Scientist: How does a small helical protein grip a surface that mixes greasy side chains, charged groups and exposed backbone? Burying the first is usually favorable, but the others need partners to replace the water they lose. Here that surface belongs to a VPLPA-CTERM sorting domain-containing protein from Methylicorpusculum.

The target sequence is: MKKITPGSAMLAGLLMASAGSASAGTVTFNDFVQYGSDAVNYVVTIDHLTDTFTVNVKIADNSPNTGDILGIAFDLNNGFIANNLAIKGDDIEKVGFNTLNNGGGNNFQGSGDNLFSNGTPDVLLTIGDPGSRSGLITQTSFTFASSGKILEEVFLGTAFGIRAQSVGPGPNGGSGSSKDIAFITPDEGSPVPIPAAVWFMGTGLLGLFGFARARKTSVAA

The starting minibinder, of 66 residues, is: MLSPEEILRRYLEVLDAVNRVSESEGSTKLEKARAQGFLSRLEWLISRGEADEEVFDEYLRKVEGI

Predicted structure:
Amino acid sequence: MKKITPGSAMLAGLLMASAGSASAGTVTFNDFVQYGSDAVNYVVTIDHLTDTFTVNVKIADNSPNTGDILGIAFDLNNGFIANNLAIKGDDIEKVGFNTLNNGGGNNFQGSGDNLFSNGTPDVLLTIGDPGSRSGLITQTSFTFASSGKILEEVFLGTAFGIRAQSVGPGPNGGSGSSKDIAFITPDEGSPVPIPAAVWFMGTGLLGLFGFARARKTSVAA
Amino acid sequence: MLSPEEILRRYLEVLDAVNRVSESEGSTKLEKARAQGFLSRLEWLISRGEADEEVFDEYLRKVEGI
Repeated sequence: MKKITPGSAMLAGLLMASAGSASAGTVTFNDFVQYGSDAVNYVVTIDHLTDTFTVNVKIADNSPNTGDILGIAFDLNNGFIANNLAIKGDDIEKVGFNTLNNGGGNNFQGSGDNLFSNGTPDVLLTIGDPGSRSGLITQTSFTFASSGKILEEVFLGTAFGIRAQSVGPGPNGGSGSSKDIAFITPDEGSPVPIPAAVWFMGTGLLGLFGFARARKTSVAA
Repeated sequence: MLSPEEILRRYLEVLDAVNRVSESEGSTKLEKARAQGFLSRLEWLISRGEADEEVFDEYLRKVEGI
């Protein structure tokens, strides 16, 4: 191995050796950006086992507030056709495609434009019963067919939004509201395909040296 | 099919746009996160040999539109 960074090269080598013909994979992310009024920390895990993606959305144990998960919205990358998607989840009340509004009060719009590809999420889920009949939903799961695709192919770089109502610091929440979005990136320690990334990063630095040299015309010695 | 040199040139063009977003004091946390998401996807497409001229144009527009 001629190109080694301390942590990434060691981890990538081990993962590549163990990941031969495996059909399983996992992405976990919590790097949500708050754009609603009240802070909630979320953790999302997407598992791929055989022919199914399983998505688990949870309010993290260290969250400053709890709440009632009301909506989940996300994009899927090109080549995955969402409008034929049969999504299964015990807490799903409504499913919408290419819409910001499926009648469930799921406003994912924020002060920024283009949170979702083409202005609307590929999938919009209303989670839980309307009103307060069922208590707080602080964790929910749903599944859909992978259709022969792998996690990175479908999810990497897409927007994933979560809304909660009844947000507050006590065990029963409060009167707050949360809107959060993440743009899915690889897990820390997950291998990016190393040859291409290392190649482009290395030559990018060479470009920076060339630019810096062109700006400096006064080095005497 | 783009040459390795053209792929590098186009990647650096998108990377420069992402860096302008990430280094600007005027950029919000959301805008920075979005730019990183686009870059991660582009890098994956490059690694798969799936980044053609249209893909680079698309991702440059996505980042510049932030």

Colleague: Every structure and every effect on binding we discuss is computed, not measured.

Scientist: What does L30F+Q36N do in the binder's second helix?

Colleague: Predicted affinity rises, and this design becomes the reference, the one we build on and compare against. Leu30 rests against the target's Val33, Leu115 and Phe183. Phe30 gives up Val33, keeps the others and reaches Tyr35, Asp113 and Asn114 as the binder shifts. Gln36 has no lasting partner, while Asn36 grazes target Thr185. A ring plausibly suits this partly aromatic patch, but the two mutations share the credit.

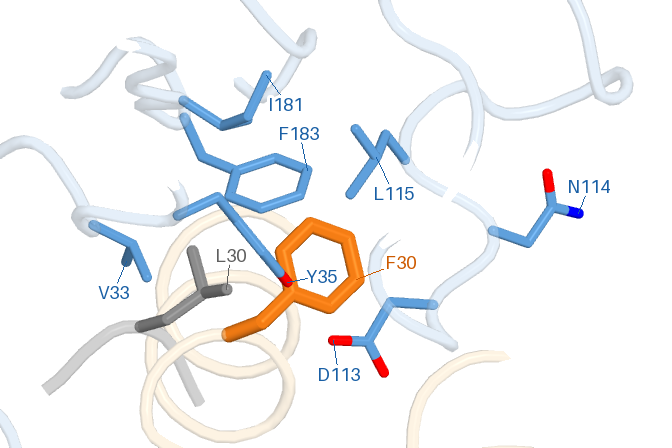
L30F, with the old side chain in gray, the new in orange, and target residues including Tyr35, Leu115 and Phe183 in blue. Dashes in these pictures mark polar contacts in a single prediction; a bond that most other predictions lack is treated as absent in the text.

Scientist: How about E23Q+E43K?

Colleague: Predicted affinity falls sharply. Binder position 23 makes no stable contact either way, and Lys43 loses the light touch of Glu43 on target Val192. The binder becomes more positive and sits differently, but so small a lost contact hardly explains the drop.

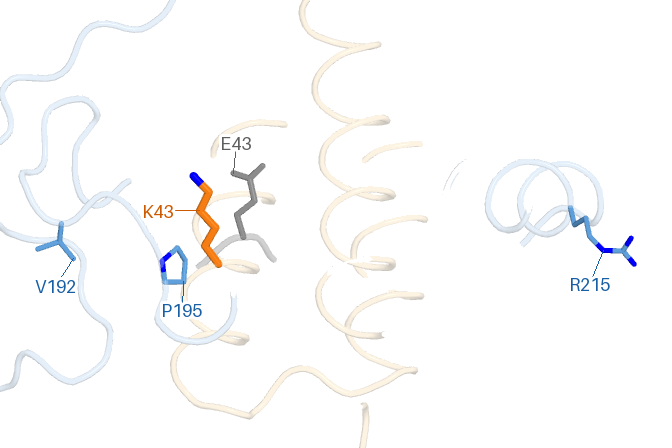
E43K, with target Val192, Pro195 and Arg215.

Scientist: What happens with F38A?

Colleague: Predicted affinity rises, so Ala38 joins the reference. Neither residue engages the target consistently, so direct contacts offer no explanation. The binder does move, and removing the ring may let it settle more comfortably.

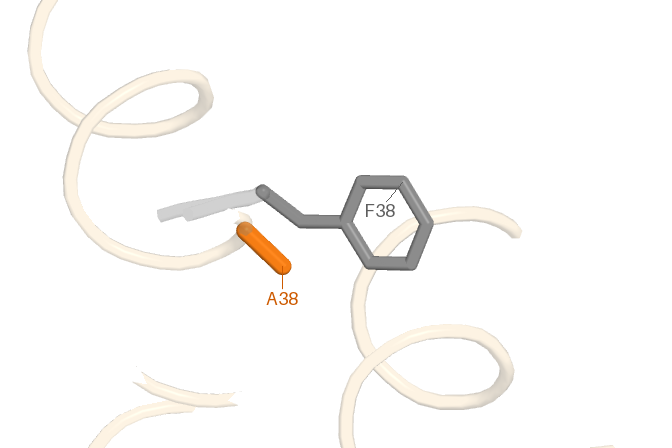
F38A, with no target residue near enough to draw.

Scientist: And E5L, in the first helix?

Colleague: Predicted affinity holds about level, and the reference keeps Glu5. The binder shifts, but neither the acid nor the leucine finds a regular partner on the target.

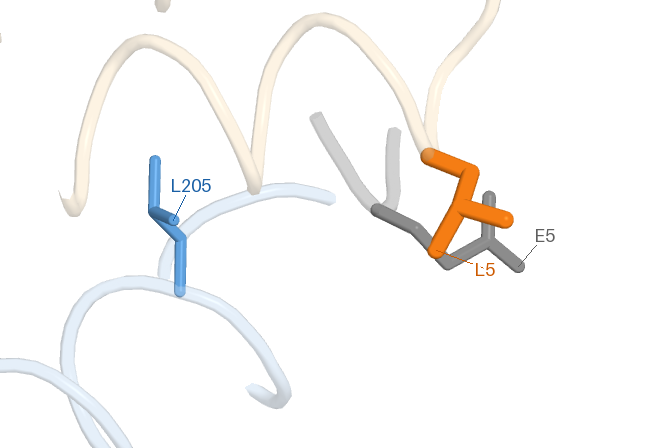
E5L, with target Leu205.

Scientist: What comes of R41L?

Colleague: A steep fall in predicted affinity. The binder's Arg41 lies against target Asn77, Glu153 and Leu156 and hydrogen-bonds to the backbone of Glu152 and Glu153. With leucine, the binder cannot be placed reliably. Its side chain is shorter and donates no hydrogen bonds, which probably accounts for the loss.

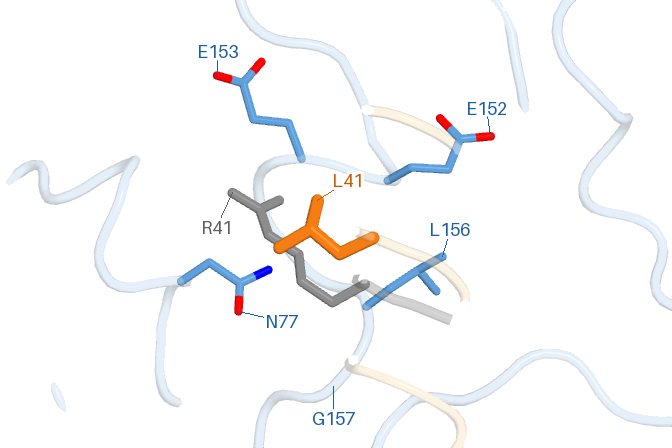
R41L, with target Asn77, Glu152, Glu153 and Leu156.

Scientist: Where does F30W+E43A lead?

Colleague: Predicted affinity falls a long way. In the reference, Phe30 nestles among target Tyr35, Asp113, Leu115 and Phe183, while Glu43 has no consistent contact. The mutant has no trustworthy arrangement to inspect. Tryptophan may be too bulky for that patch, though its effect cannot be separated from that of Ala43.

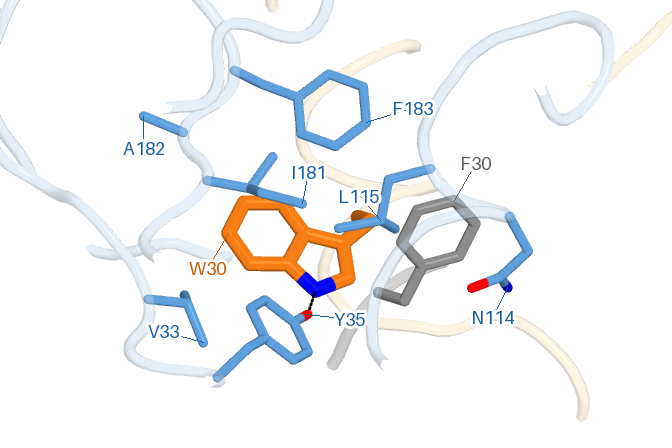
F30W, with target residues including Tyr35, Leu115 and Phe183.

Scientist: What about reversing a charge with R41E?

Colleague: Predicted affinity falls heavily, and the binding geometry becomes uncertain. Backbone carbonyls accept hydrogen bonds, which arginine can donate and a carboxylate cannot. The target's Glu152 and Glu153 may also repel the new acid.

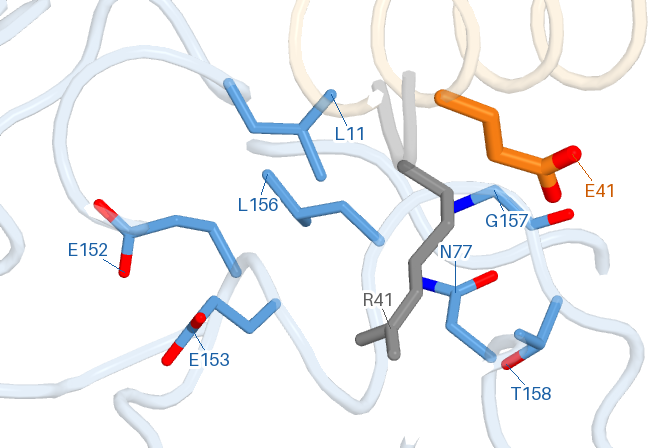
R41E, with target residues including Asn77, Glu152 and Glu153.

Scientist: And R41H?

Colleague: Predicted affinity again falls far below the reference. In a shifted complex, His41 touches target Asn77 and Leu156, hydrogen-bonding to the former and to the backbone of the latter. Arginine's bonds to Glu152 and Glu153 are gone, and the new ones apparently cannot replace them.

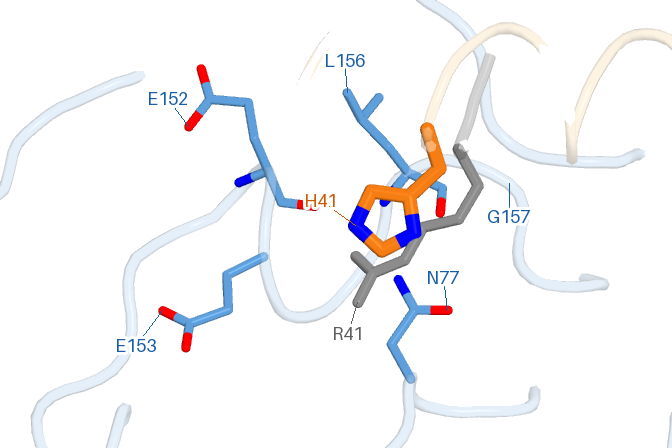
R41H, with target Asn77, Glu152, Glu153 and Leu156.

Scientist: How does F30N+R34Q fare?

Colleague: It brings a large fall in predicted affinity, and no dependable placement emerges. The binder's Phe30 and Arg34 both lean on target Phe183. Smaller polar residues would likely cover that ring less well, although either mutation could be responsible.

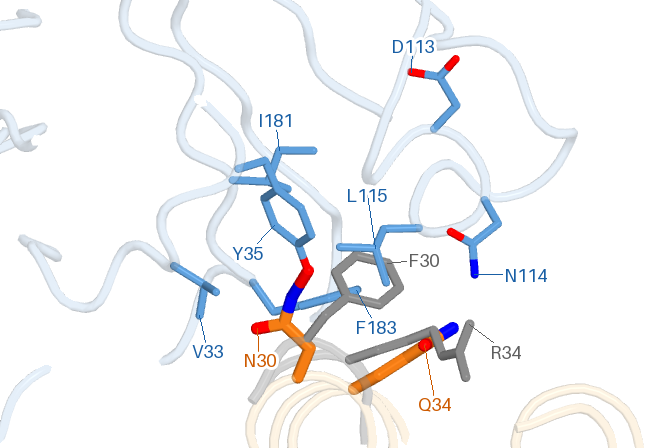
F30N+R34Q, with target residues including Tyr35, Asn114, Leu115 and Phe183.

Scientist: What does E43P do?

Colleague: Predicted affinity falls. Pro43 meets target Met201 in a repositioned complex, whereas Glu43 has no settled partner in this reference. Proline lacks the backbone hydrogen that a helix uses, so distortion of the second helix may outweigh the added contact.

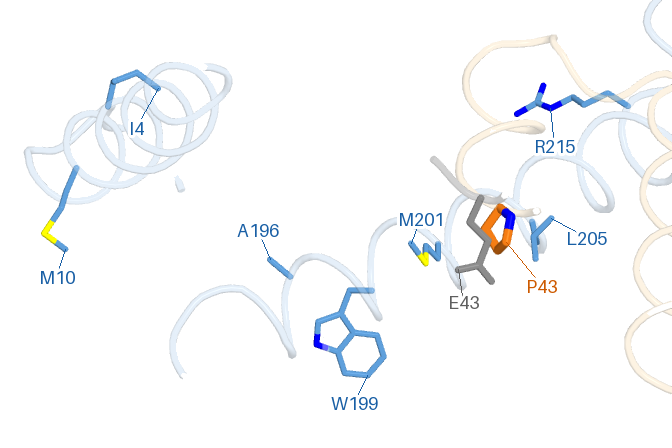
E43P, with target residues including Met10, Trp199 and Met201.

Scientist: What about L12F+F30Y?

Colleague: This pair makes predicted affinity fall. Tyr30 retains the neighbors of Phe30 and adds hydrogen bonds to the target backbone at Asn114 and Leu115. Phe12 brushes target Arg215, where Leu12 has no lasting contact. Those bonds may not repay the cost of stripping water from the hydroxyl, but Phe12 or the binder's altered position could equally be the cause.

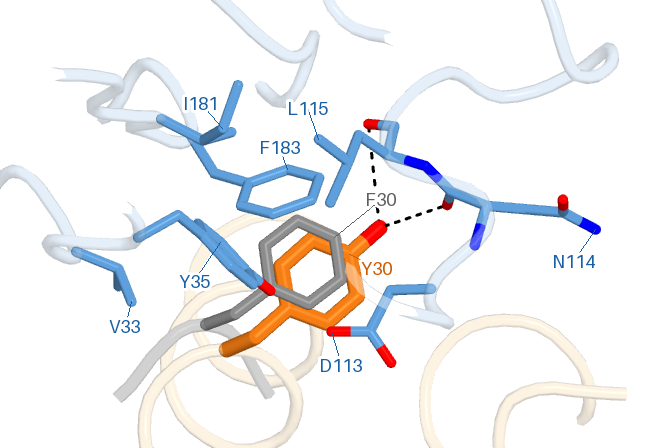
F30Y, with target residues including Tyr35, Asn114, Leu115 and Phe183.

Scientist: And D16E+N36E?

Colleague: Predicted affinity is essentially unchanged, and the reference stands. Despite some movement, binder position 16 remains unengaged, and Glu36 skims target Thr185 just as Asn36 does.

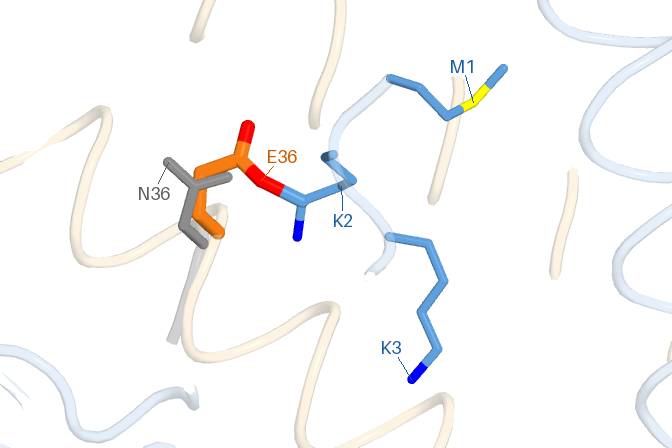
N36E, with target Met1, Lys2 and Lys3.

Scientist: What follows from E5D+R41F?

Colleague: Predicted affinity falls sharply. Binder position 5 still has no partner. Phe41 preserves the packing against target Asn77, Glu153 and Leu156 but loses the backbone hydrogen bonds. Asp5 may contribute, yet every replacement of Arg41 suggests that those particular bonds, and perhaps the positive charge, matter.

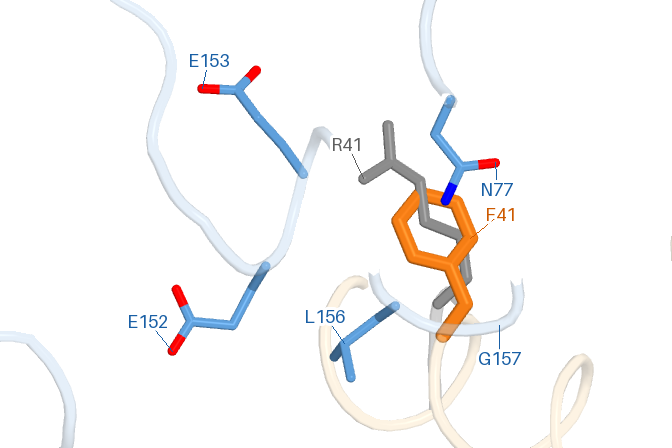
R41F, with target Asn77, Glu152, Glu153 and Leu156.

Scientist: How does L15Q compare?

Colleague: Predicted affinity falls. Neither Leu15 nor Gln15 holds a contact with the target here, so the cause is unclear. Leucine might help the binder's helices sit together, and the binder does shift without it.

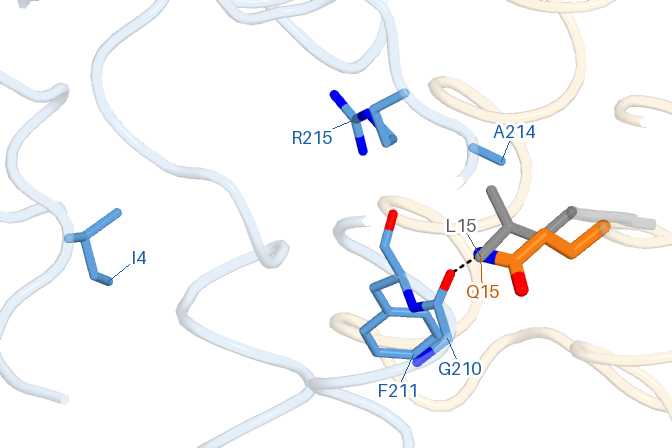
L15Q, with target residues including Phe211, Ala214 and Arg215.

Scientist: What about G37A?

Colleague: Predicted affinity rises, and Ala37 enters the reference. Gly37 only just reaches target Gly157, Phe183 and Thr185, whereas alanine sits against Gly157 and Phe183 as the binder adjusts. Its methyl group probably fills a small gap, and alanine also favors a helix more than glycine does.

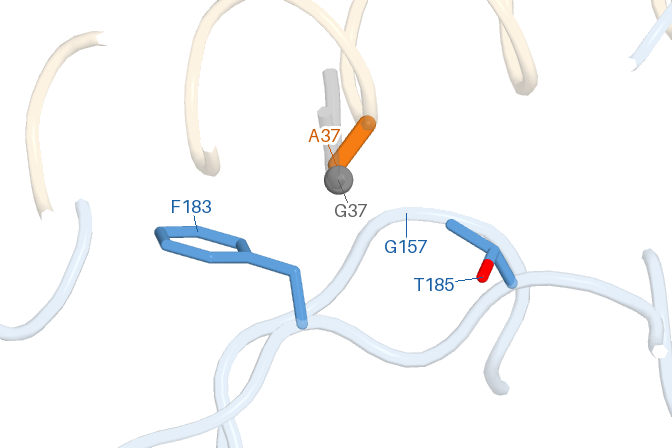
G37A, with target Gly157, Phe183 and Thr185.

Scientist: And E31P+S47Q?

Colleague: Predicted affinity falls steeply. Pro31 has no stable contact and removes the binder's Glu31 from beside the similarly charged target Asp113. Gln47 trades the faint contacts of Ser47 with target Pro193, Ile194 and Pro195 for equally faint ones with Leu14 and Leu206. Binder Arg34 even gains a hydrogen bond to the backbone of target Asn114. Proline's strain on the helix may overwhelm the gains, though Gln47 cannot be excluded.

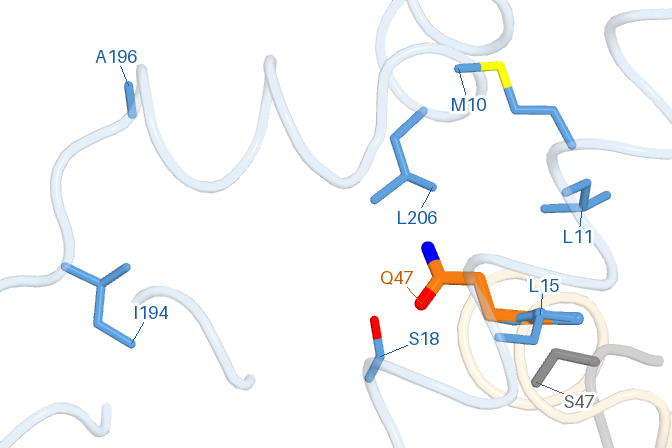
S47Q, with target residues including Met10, Ile194 and Leu206.

Scientist: What does N36Y do?

Colleague: It causes a large fall in predicted affinity. Asn36 in this reference and Tyr36 in the mutant both merely graze target Arg213, so the contacts do not explain it. The bulky ring may encourage the change in seating that accompanies it.

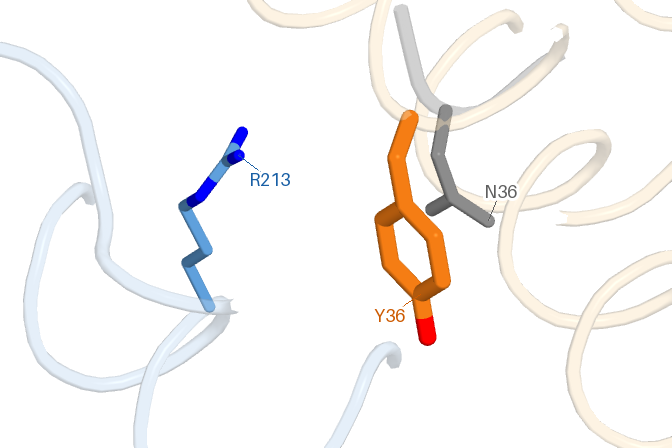
N36Y, with target Arg213.

Scientist: Which design comes out best overall?

Colleague: The one carrying L30F+Q36N+G37A+F38A, with predicted affinity far above the start and a confidently modelled interface.

Its sequence is: MLSPEEILRRYLEVLDAVNRVSESEGSTKFEKARANAALSRLEWLISRGEADEEVFDEYLRKVEGI

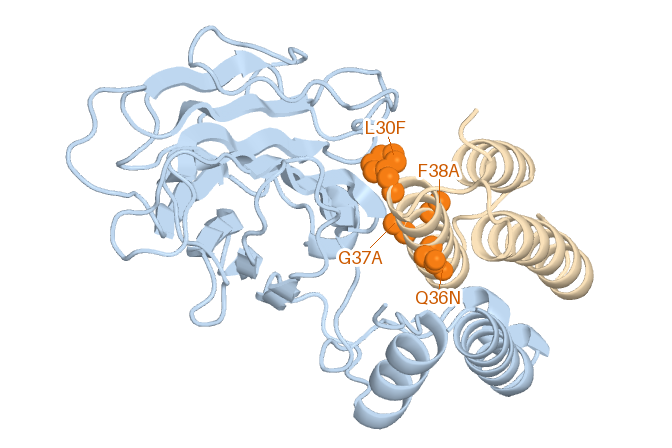
The whole final complex, with the target in pale blue, the binder in pale orange and side chains that differ from the start as orange spheres.

Scientist: So what does this target want from a binder?

Colleague: The predictions favor a second helix that covers target Phe183 and bonds to the backbone at Glu152 and Glu153. On the binder, that means phenylalanine at 30, although it never changes alone, a small alanine at 37, and arginine at 41 for its reach and hydrogen-bond donors. Binder Ala33 and Arg34 also cover Phe183, and Trp44 lies against target Glu152, Glu153 and Leu156. Away from the contacts, alanine is preferred to phenylalanine at binder position 38.

In the final model, the binder's Leu8, Tyr11, Leu15 and Ile46 also offer largely nonpolar surfaces to the target helix bearing Leu205, Leu208, Phe209 and Ala212, and binder Glu43 forms a salt bridge with target Arg213. Leu15 and Glu43 lack these contacts in earlier references, so that side of the interface is less certain.

The predictions argue against replacing Arg41, putting proline in the second helix, or using glutamine at 15 or tyrosine at 36. They favor keeping the arginine's backbone bonds and fitting closely around target Phe183 over simply adding hydrogen bonds.